# Fitting a minibinder to the DRBM domain of Helicobacter pylori ribonuclease 3

How does a helix hold on to a face made mostly of strands? That was the problem posed by this site on the DRBM domain of Helicobacter pylori ribonuclease 3. Methionine, leucine and tyrosine offered greasy surface, but they sat among lysines, glutamates and backbone groups that are costly to bury without polar partners.

The target sequence: DYKTALQELTQAQFCVIPTYQLLQEKGPDHHKEFEMALYIQDKMYATAKGKSKKEAEQQCAYYALQKLKE

The starting 90-residue minibinder: SEREIRELTEELIALAEELKEILRKASTKSQVYYYQEYSEIAKEIIRGFGLSEEEKEEARRRAKEYFAEDLKEDGNFVMIQFIDNVVSSV

Predicted starting complex, target first:
């Protein structure tokens, strides 16, 4: 669970919790596409698209974990 | 044409560089606003060139490659995602 792993890492290293913001939502109700932004310390770390907000947020967290673990 | 592909590439890069600077300095609320605003501007620019799908894909690839040269620089990864989104939306 990438969102949980990221939260644990940012809480341990920066004493903050990541936040997520909706950037865009498009398509008909049964084929919605969401674009979410992930923020850590008020900086946009990643964006991602998904078929649900949760999916897009998980993808954002994956990208951020890659950046922060290097 | 090659000239039009190059010109679109340069316009996308310039716009993304402006957005990158804004995202680095602005408040979170302003960042979301400007991301949305610049997305609409980029789409208008792309439509204005009237290029084929193949030509648009080439400009997309070149613009993304510009930012991919240094993924450790803050914002470059987000700009790659921005370029992908606006080209695919047109």
């Amino acid at each position: 669970d990438y969102k949980t792993a990221l939260q644990e890492l940012t809480q341990a290293q920066f004493c903050v919790i990541p936040t997520y913001q909706l950037l865009q939502e498009k398509g008909p109700d049964h084929h919605k596409e969401f674009e979410m932004a992930l923020y850590i310390q008020d900086k946009m770390y990643a964006t991602a698209k998904g078929k649900s907000k949760k999916e897009a947020e998980q993808q954002c967290a994956y990208y951020a974990l890659q950046k922060l673990k290097e | 044409s090659e000239r039009e592909i190059r010109e679109l590439t340069e316009e996308l890069i310039a716009l993304a560089e402006e957005l990158k600077e804004i995202l680095r300095k602005a408040s979170t609320k302003s960042q979301v606003y400007y991301y949305q605003e610049y997305s609409e501007i980029a789409k208008e620019i792309i439509r204005g060139f009237g290029l084929s799908e193949e030509e648009k894909e080439e400009a997309r690839r070149r613009a993304k490659e510009y930012f991919a040269e240094d993924l450790k620089e803050d914002g470059n990864f987000v700009m790659i995602q921005f370029i992908d989104n606006v080209v695919s939306s047109v």

All the structures and binding outcomes here were computed, and none was measured. The binder met the target mainly through its second and fourth helices. Each trial mutated the working design, meaning the best so far, and was compared with it.

## Trial 1: S88V + S89D

We began at the end of binder helix 4, where S88 grazed target K49 and S89 grazed target K26. The mutations were predicted to be harmless but brought no gain, so the working design stayed. V88 still only brushed target K49. D89 formed a salt bridge with that lysine but also approached target E33, so attraction and repulsion may have cancelled.

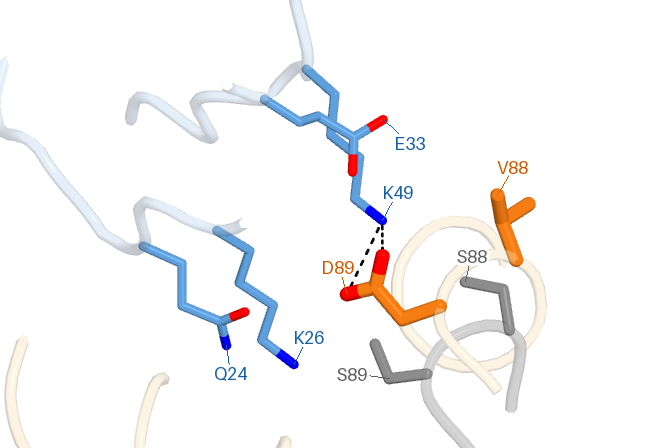
S88V + S89D near target K26, E33 and K49, with old side chains in gray, new ones in orange and target residues in blue. These views use one predicted model apiece and draw its polar contacts as dashes; the text counts only contacts that most of the models share.

## Trial 2: D74G + F77R + N85D

Binder D74 had a salt bridge with target K43, F77 lay against target Y63, and N85 hydrogen-bonded to target E35 while resting on K49. The variant came out behind in the prediction and was dropped. It had no reliable placement, but there were several suspects: a deleted charge, a lost aromatic ring, and an acid introduced beside target E35.

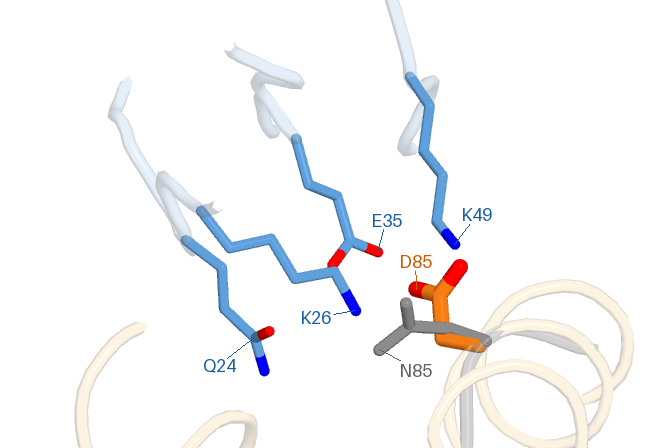
N85D, overlaid on the earlier design's pose, with target E35 and K49.

## Trial 3: L71E + D74E + G75Y

In the binder's loop, D74 paired with target K43, while L71 and G75 made no lasting contact. Computed binding went up, and this became the working design. E74 kept the salt bridge, E71 had no steady partner, and Y75 now lay against target M44. A ring covering methionine's flexible, nonpolar side chain was a plausible source of the gain, though the three mutations were not separated.

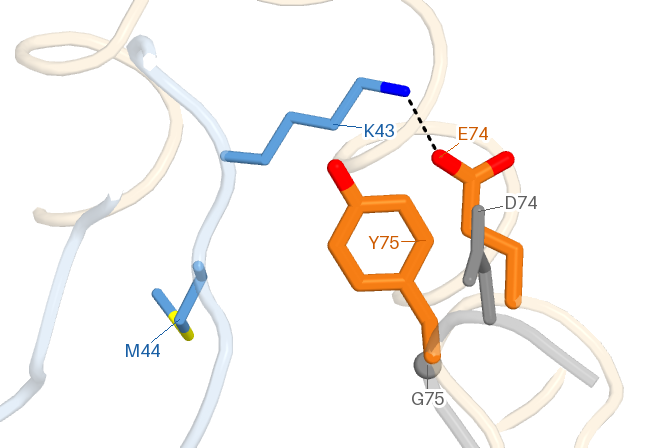
D74E + G75Y with target K43 and M44.

## Trial 4: Q31F + Q81S

Binder Q31 hydrogen-bonded to target Y39. Binder Q81 rested on target A46, T47 and Y63 and bonded to the backbone of T47. Replacing both was predicted to be very damaging, and the pair was discarded. No trustworthy complex emerged. Phenylalanine lacked the amide for the first bond, and serine was probably too short to fill the second site.

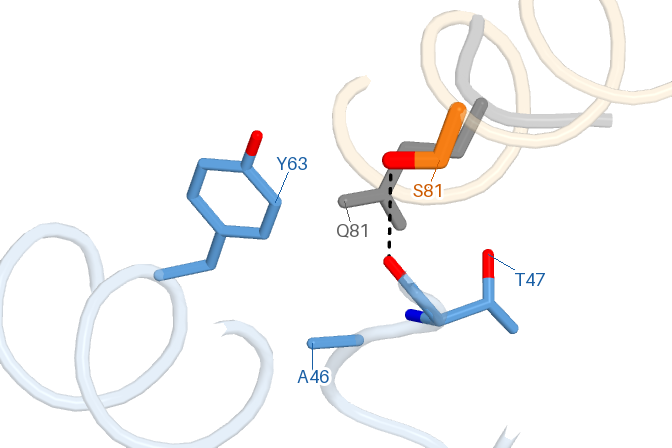
Q81S with target A46, T47 and Y63.

## Trial 5: T28L + Y35M

On binder helix 2, T28 touched target Y39, and Y35 spanned target L23, M44 and T47 while hydrogen-bonding to E35. This variant was a poorer predicted binder and was set aside. L28 touched target Y39 and D42. M35 kept target L23 and M44 but lost T47 and the bond to E35, and binder L23 slipped off M44. Methionine seemed to cover only the greasy part of tyrosine's job.

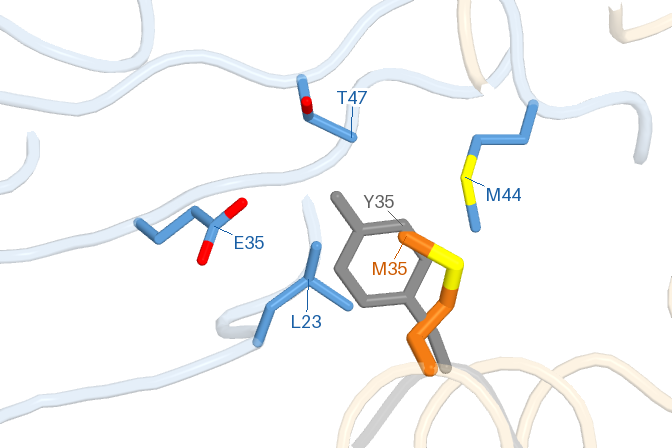
Y35M with target L23, E35, M44 and T47.

## Trial 6: Q31N + E40Q

Here binder Q31, bonded to target Y39, was shortened, and binder E40, which skimmed target Q24, was neutralized. Computed binding went down, so neither mutation was kept. N31 touched target Y39 without the hydrogen bond, and Q40 had no steady contact. An amide one carbon shorter may simply have fallen out of reach.

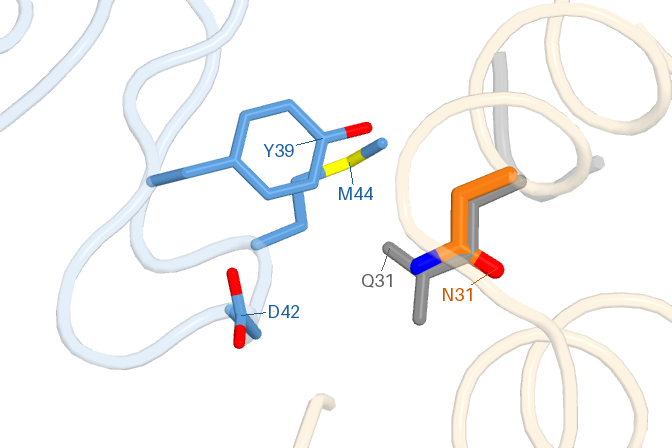
Q31N with target Y39, D42 and M44.

## Trial 7: S39V + Q81M

Binder S39 had no regular partner, while Q81 sat on target A46, T47 and Y63 with its bond to the backbone. The pair was predicted to be harmful and was rejected. V39 just reached target Q24. M81 kept the packing without the bond, and binder K43 lost a hydrogen bond to target Q24. Either mutation could have been responsible.

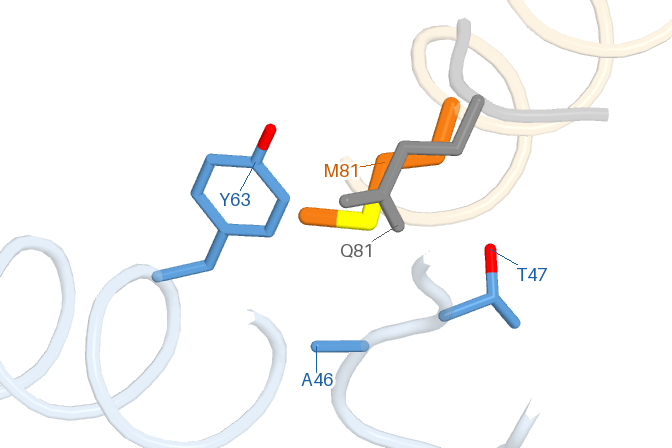
Q81M with target A46, T47 and Y63.

## Trial 8: E40K + Q81I

Next, binder E40, at the fringe of target Q24, had its charge reversed, and Q81 was again replaced at target A46, T47 and Y63. The mutations were predicted to be tolerated, leaving the working design unchanged. K40 found no steady partner. I81 packed on the same residues without the backbone bond, and binder Y35 lost its bond to target E35. Those bonds thus appeared dispensable here, and the contacts did not explain why this pair fared better than the last.

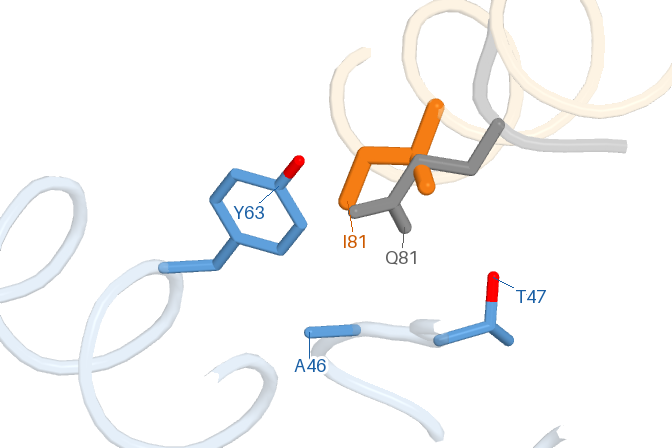
Q81I with target A46, T47 and Y63.

## Trial 9: L23I + Q36F

Binder L23, on helix 1, touched target M44. Binder Q36 lay against the target's own L23 and hydrogen-bonded to its backbone. The prediction put this variant behind, and it went no further. I23 still touched target M44, while F36 rested on target Q24 with no backbone bond. A bulky ring may have suited this polar edge poorly, though the branched isoleucine could also have strained its helix.

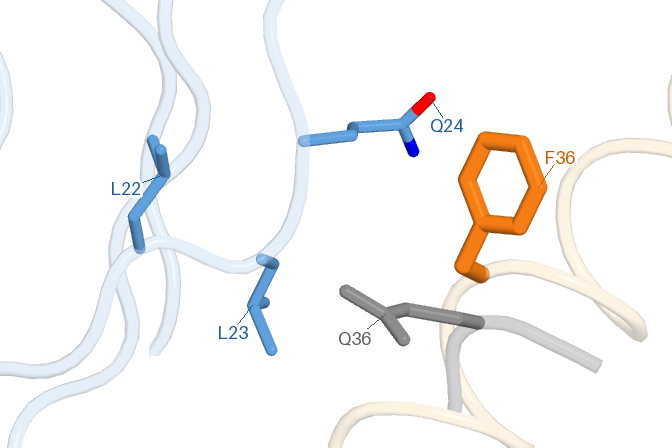
Q36F with target L22, L23 and Q24.

## Trial 10: Q31P + S39D

Both mutations fell in binder helix 2, where Q31 bonded to target Y39 and S39 had no steady contact. Computed binding fell sharply, and the working design stood. The variant could not be placed with confidence. Proline lacks the backbone hydrogen that a helix relies on, so it may have distorted the helix besides removing the bond.

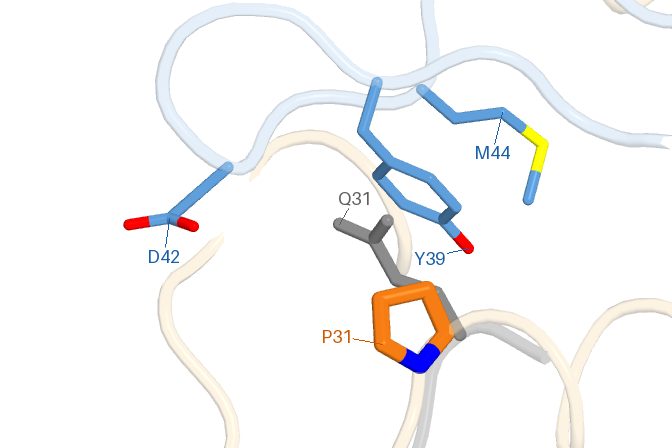
Q31P with target Y39, D42 and M44.

## Trial 11: Q31M + K72H + S89A

Binder Q31 had its bond to target Y39, while K72 brushed target E70 and S89 brushed target K26 and K49. The result was a poorer predicted binder, which was not kept. M31 packed on target Y39 and M44, but binder L23 lost M44, and H72 and A89 offered little. Greasy contact apparently did not make up for the amide's hydrogen bond, although the other mutations clouded that reading.

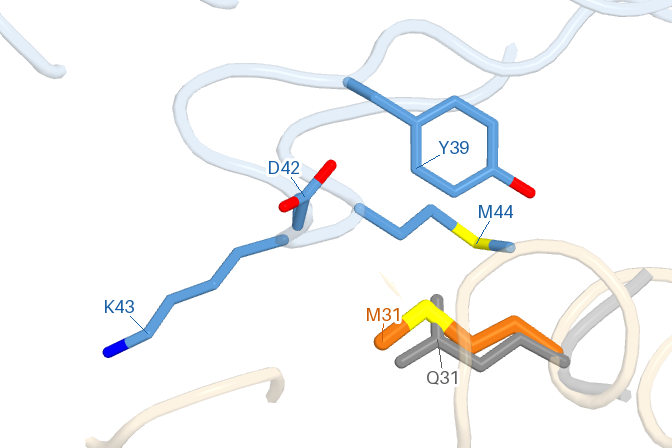
Q31M with target Y39, D42, K43 and M44.

## Trial 12: E74H + Y75L + Q81F

Binder E74 paired with target K43, Y75 covered target M44, and Q81 occupied the patch at target A46, T47 and Y63. Together the mutations were predicted to be damaging and were abandoned. With no dependable pose, the reasons were guesses: histidine gave up the negative charge, leucine offered less surface, and phenylalanine could not bond to the backbone.

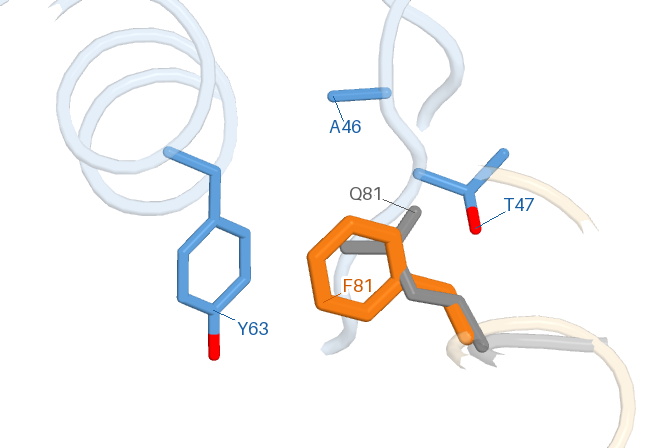
Q81F with target A46, T47 and Y63.

## Trial 13: T28E + Q81H

Binder T28 rested on target Y39, and Q81 still combined packing with its bond to the backbone of target T47. This pair came out far ahead in the prediction and became the working design. E28 kept target Y39 and added a hydrogen bond to Q21, despite lying near the acidic D42. H81 preserved both the packing and the backbone bond. Elsewhere, binder F77 reached target K67, and N85 bonded to target T47. A rigid ring able to hydrogen-bond may have settled helix 4, but E28 could equally deserve the credit.

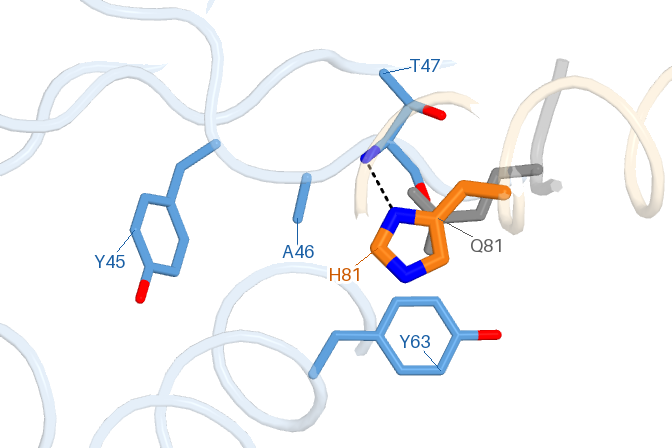
Q81H with target Y45, A46, T47 and Y63.

## Trial 14: E40Q + H81T + N85Y

By now binder E40 bonded to target Q24 and formed a salt bridge with K26. H81 held its patch around target T47, and N85 bonded to target E35, T47 and K49. These mutations were predicted to be very harmful and were discarded. Q40 lost the salt bridge, T81 bonded to target T47 but gave up the packing, and Y85 turned to target Q24 and E35. Scattered new bonds apparently could not replace a closely fitted network.

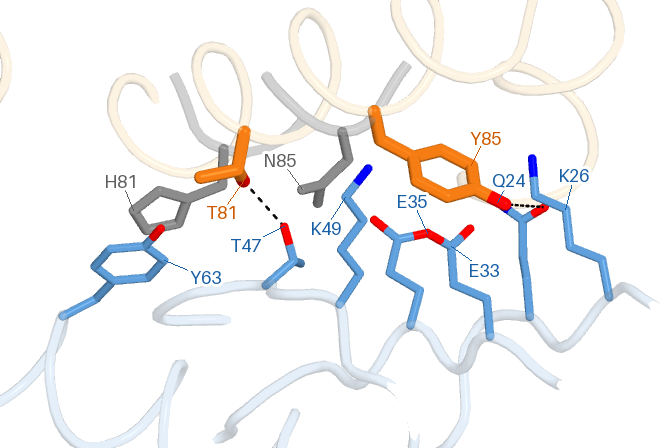
H81T + N85Y with target Q24, E35, T47, K49 and Y63.

## Trial 15: Y35F + E40I + F82K

Binder Y35 packed across target L23 and M44 and bonded to E35 and T47. E40 engaged target Q24 and K26, and F82 only skimmed target T47. The variant was a much poorer predicted binder, so the working design remained. No convincing arrangement was found. Losing the hydroxyl and the acid may have mattered, as may putting a charge in place of a ring that perhaps supported the binder's fold.

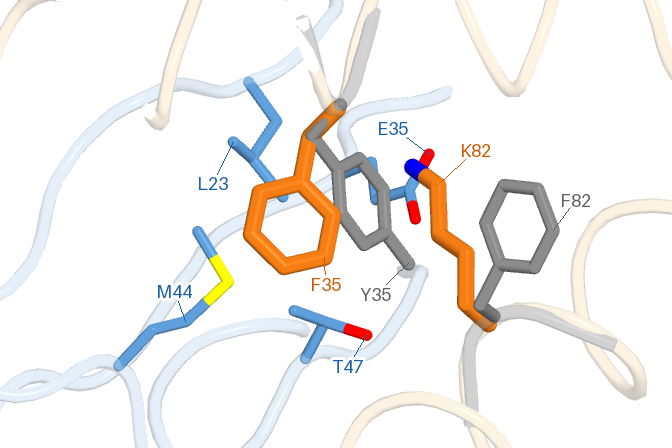
Y35F + F82K, overlaid on the earlier design's pose, with target L23, E35, M44 and T47.

## Trial 16: Q36K + G48K

Binder Q36 touched target L23 and bonded to its backbone, while G48 had no steady target contact. The two lysines were predicted to be advantageous and were kept. K36 merely grazed target L23 and Q24, K48 had no steady partner, and binder V78 extended onto target A46 and T47. The contacts did not readily explain the gain. Replacing a glycine may have steadied helix 2.

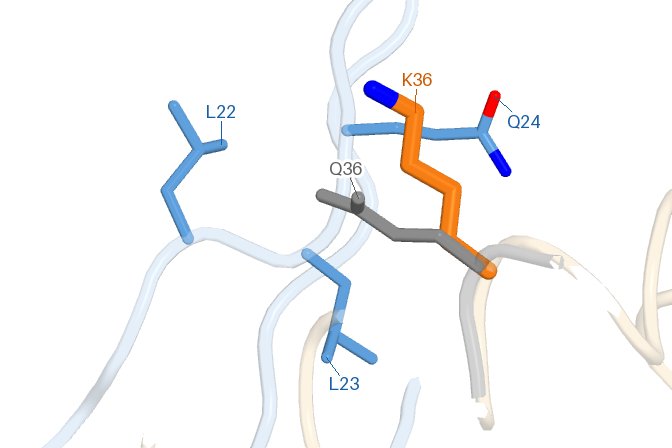
Q36K with target L22, L23 and Q24.

## The final design

The best design carried T28E + Q36K + G48K + L71E + D74E + G75Y + Q81H. It came out far ahead of the start in the prediction, with a confidently modelled interface.

Its sequence: SEREIRELTEELIALAEELKEILRKASEKSQVYYYKEYSEIAKEIIRKFGLSEEEKEEARRRAKEYFAEDEKEEYNFVMIHFIDNVVSSV

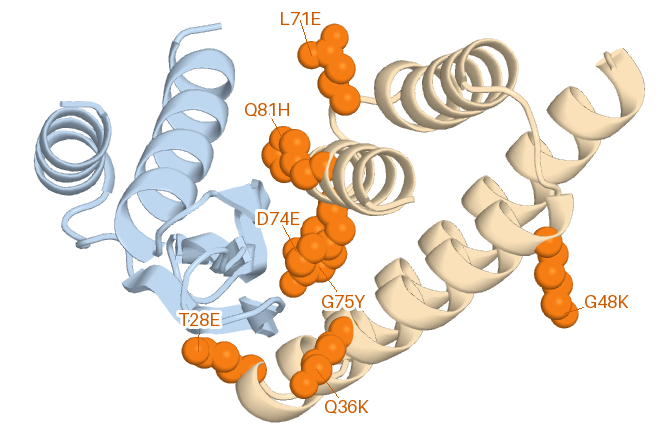
The final complex, with the target in pale blue, the binder in pale orange and side chains that differ from the start as orange spheres.

## What the predictions favored

Because mutations always came in groups, these preferences were inferences. The predictions favored nonpolar cover for target M44, supplied by binder L23, Y35, Y75 and V78, with V32 on target L23 and F77 against target Y45, Y63 and K67. Within that packing they favored side chains that could also hydrogen-bond: tyrosine at binder 35, histidine at 81 and asparagine at 85, gathered around target T47 and E35. At target Y39 they favored glutamine at binder 31, with glutamate at 28 reaching on to target Q21. Glutamates at binder 40, 71 and 74 met target K26, K67 and K43.

The things to avoid were those that accompanied poorer predicted binding: replacing binder Q31, Y35 or N85, shrinking position 81 to serine or threonine, removing the acid at 74, and putting proline in helix 2. Overall, this target's predicted preference was for side chains that covered its greasy surface while still reaching the polar groups beside it.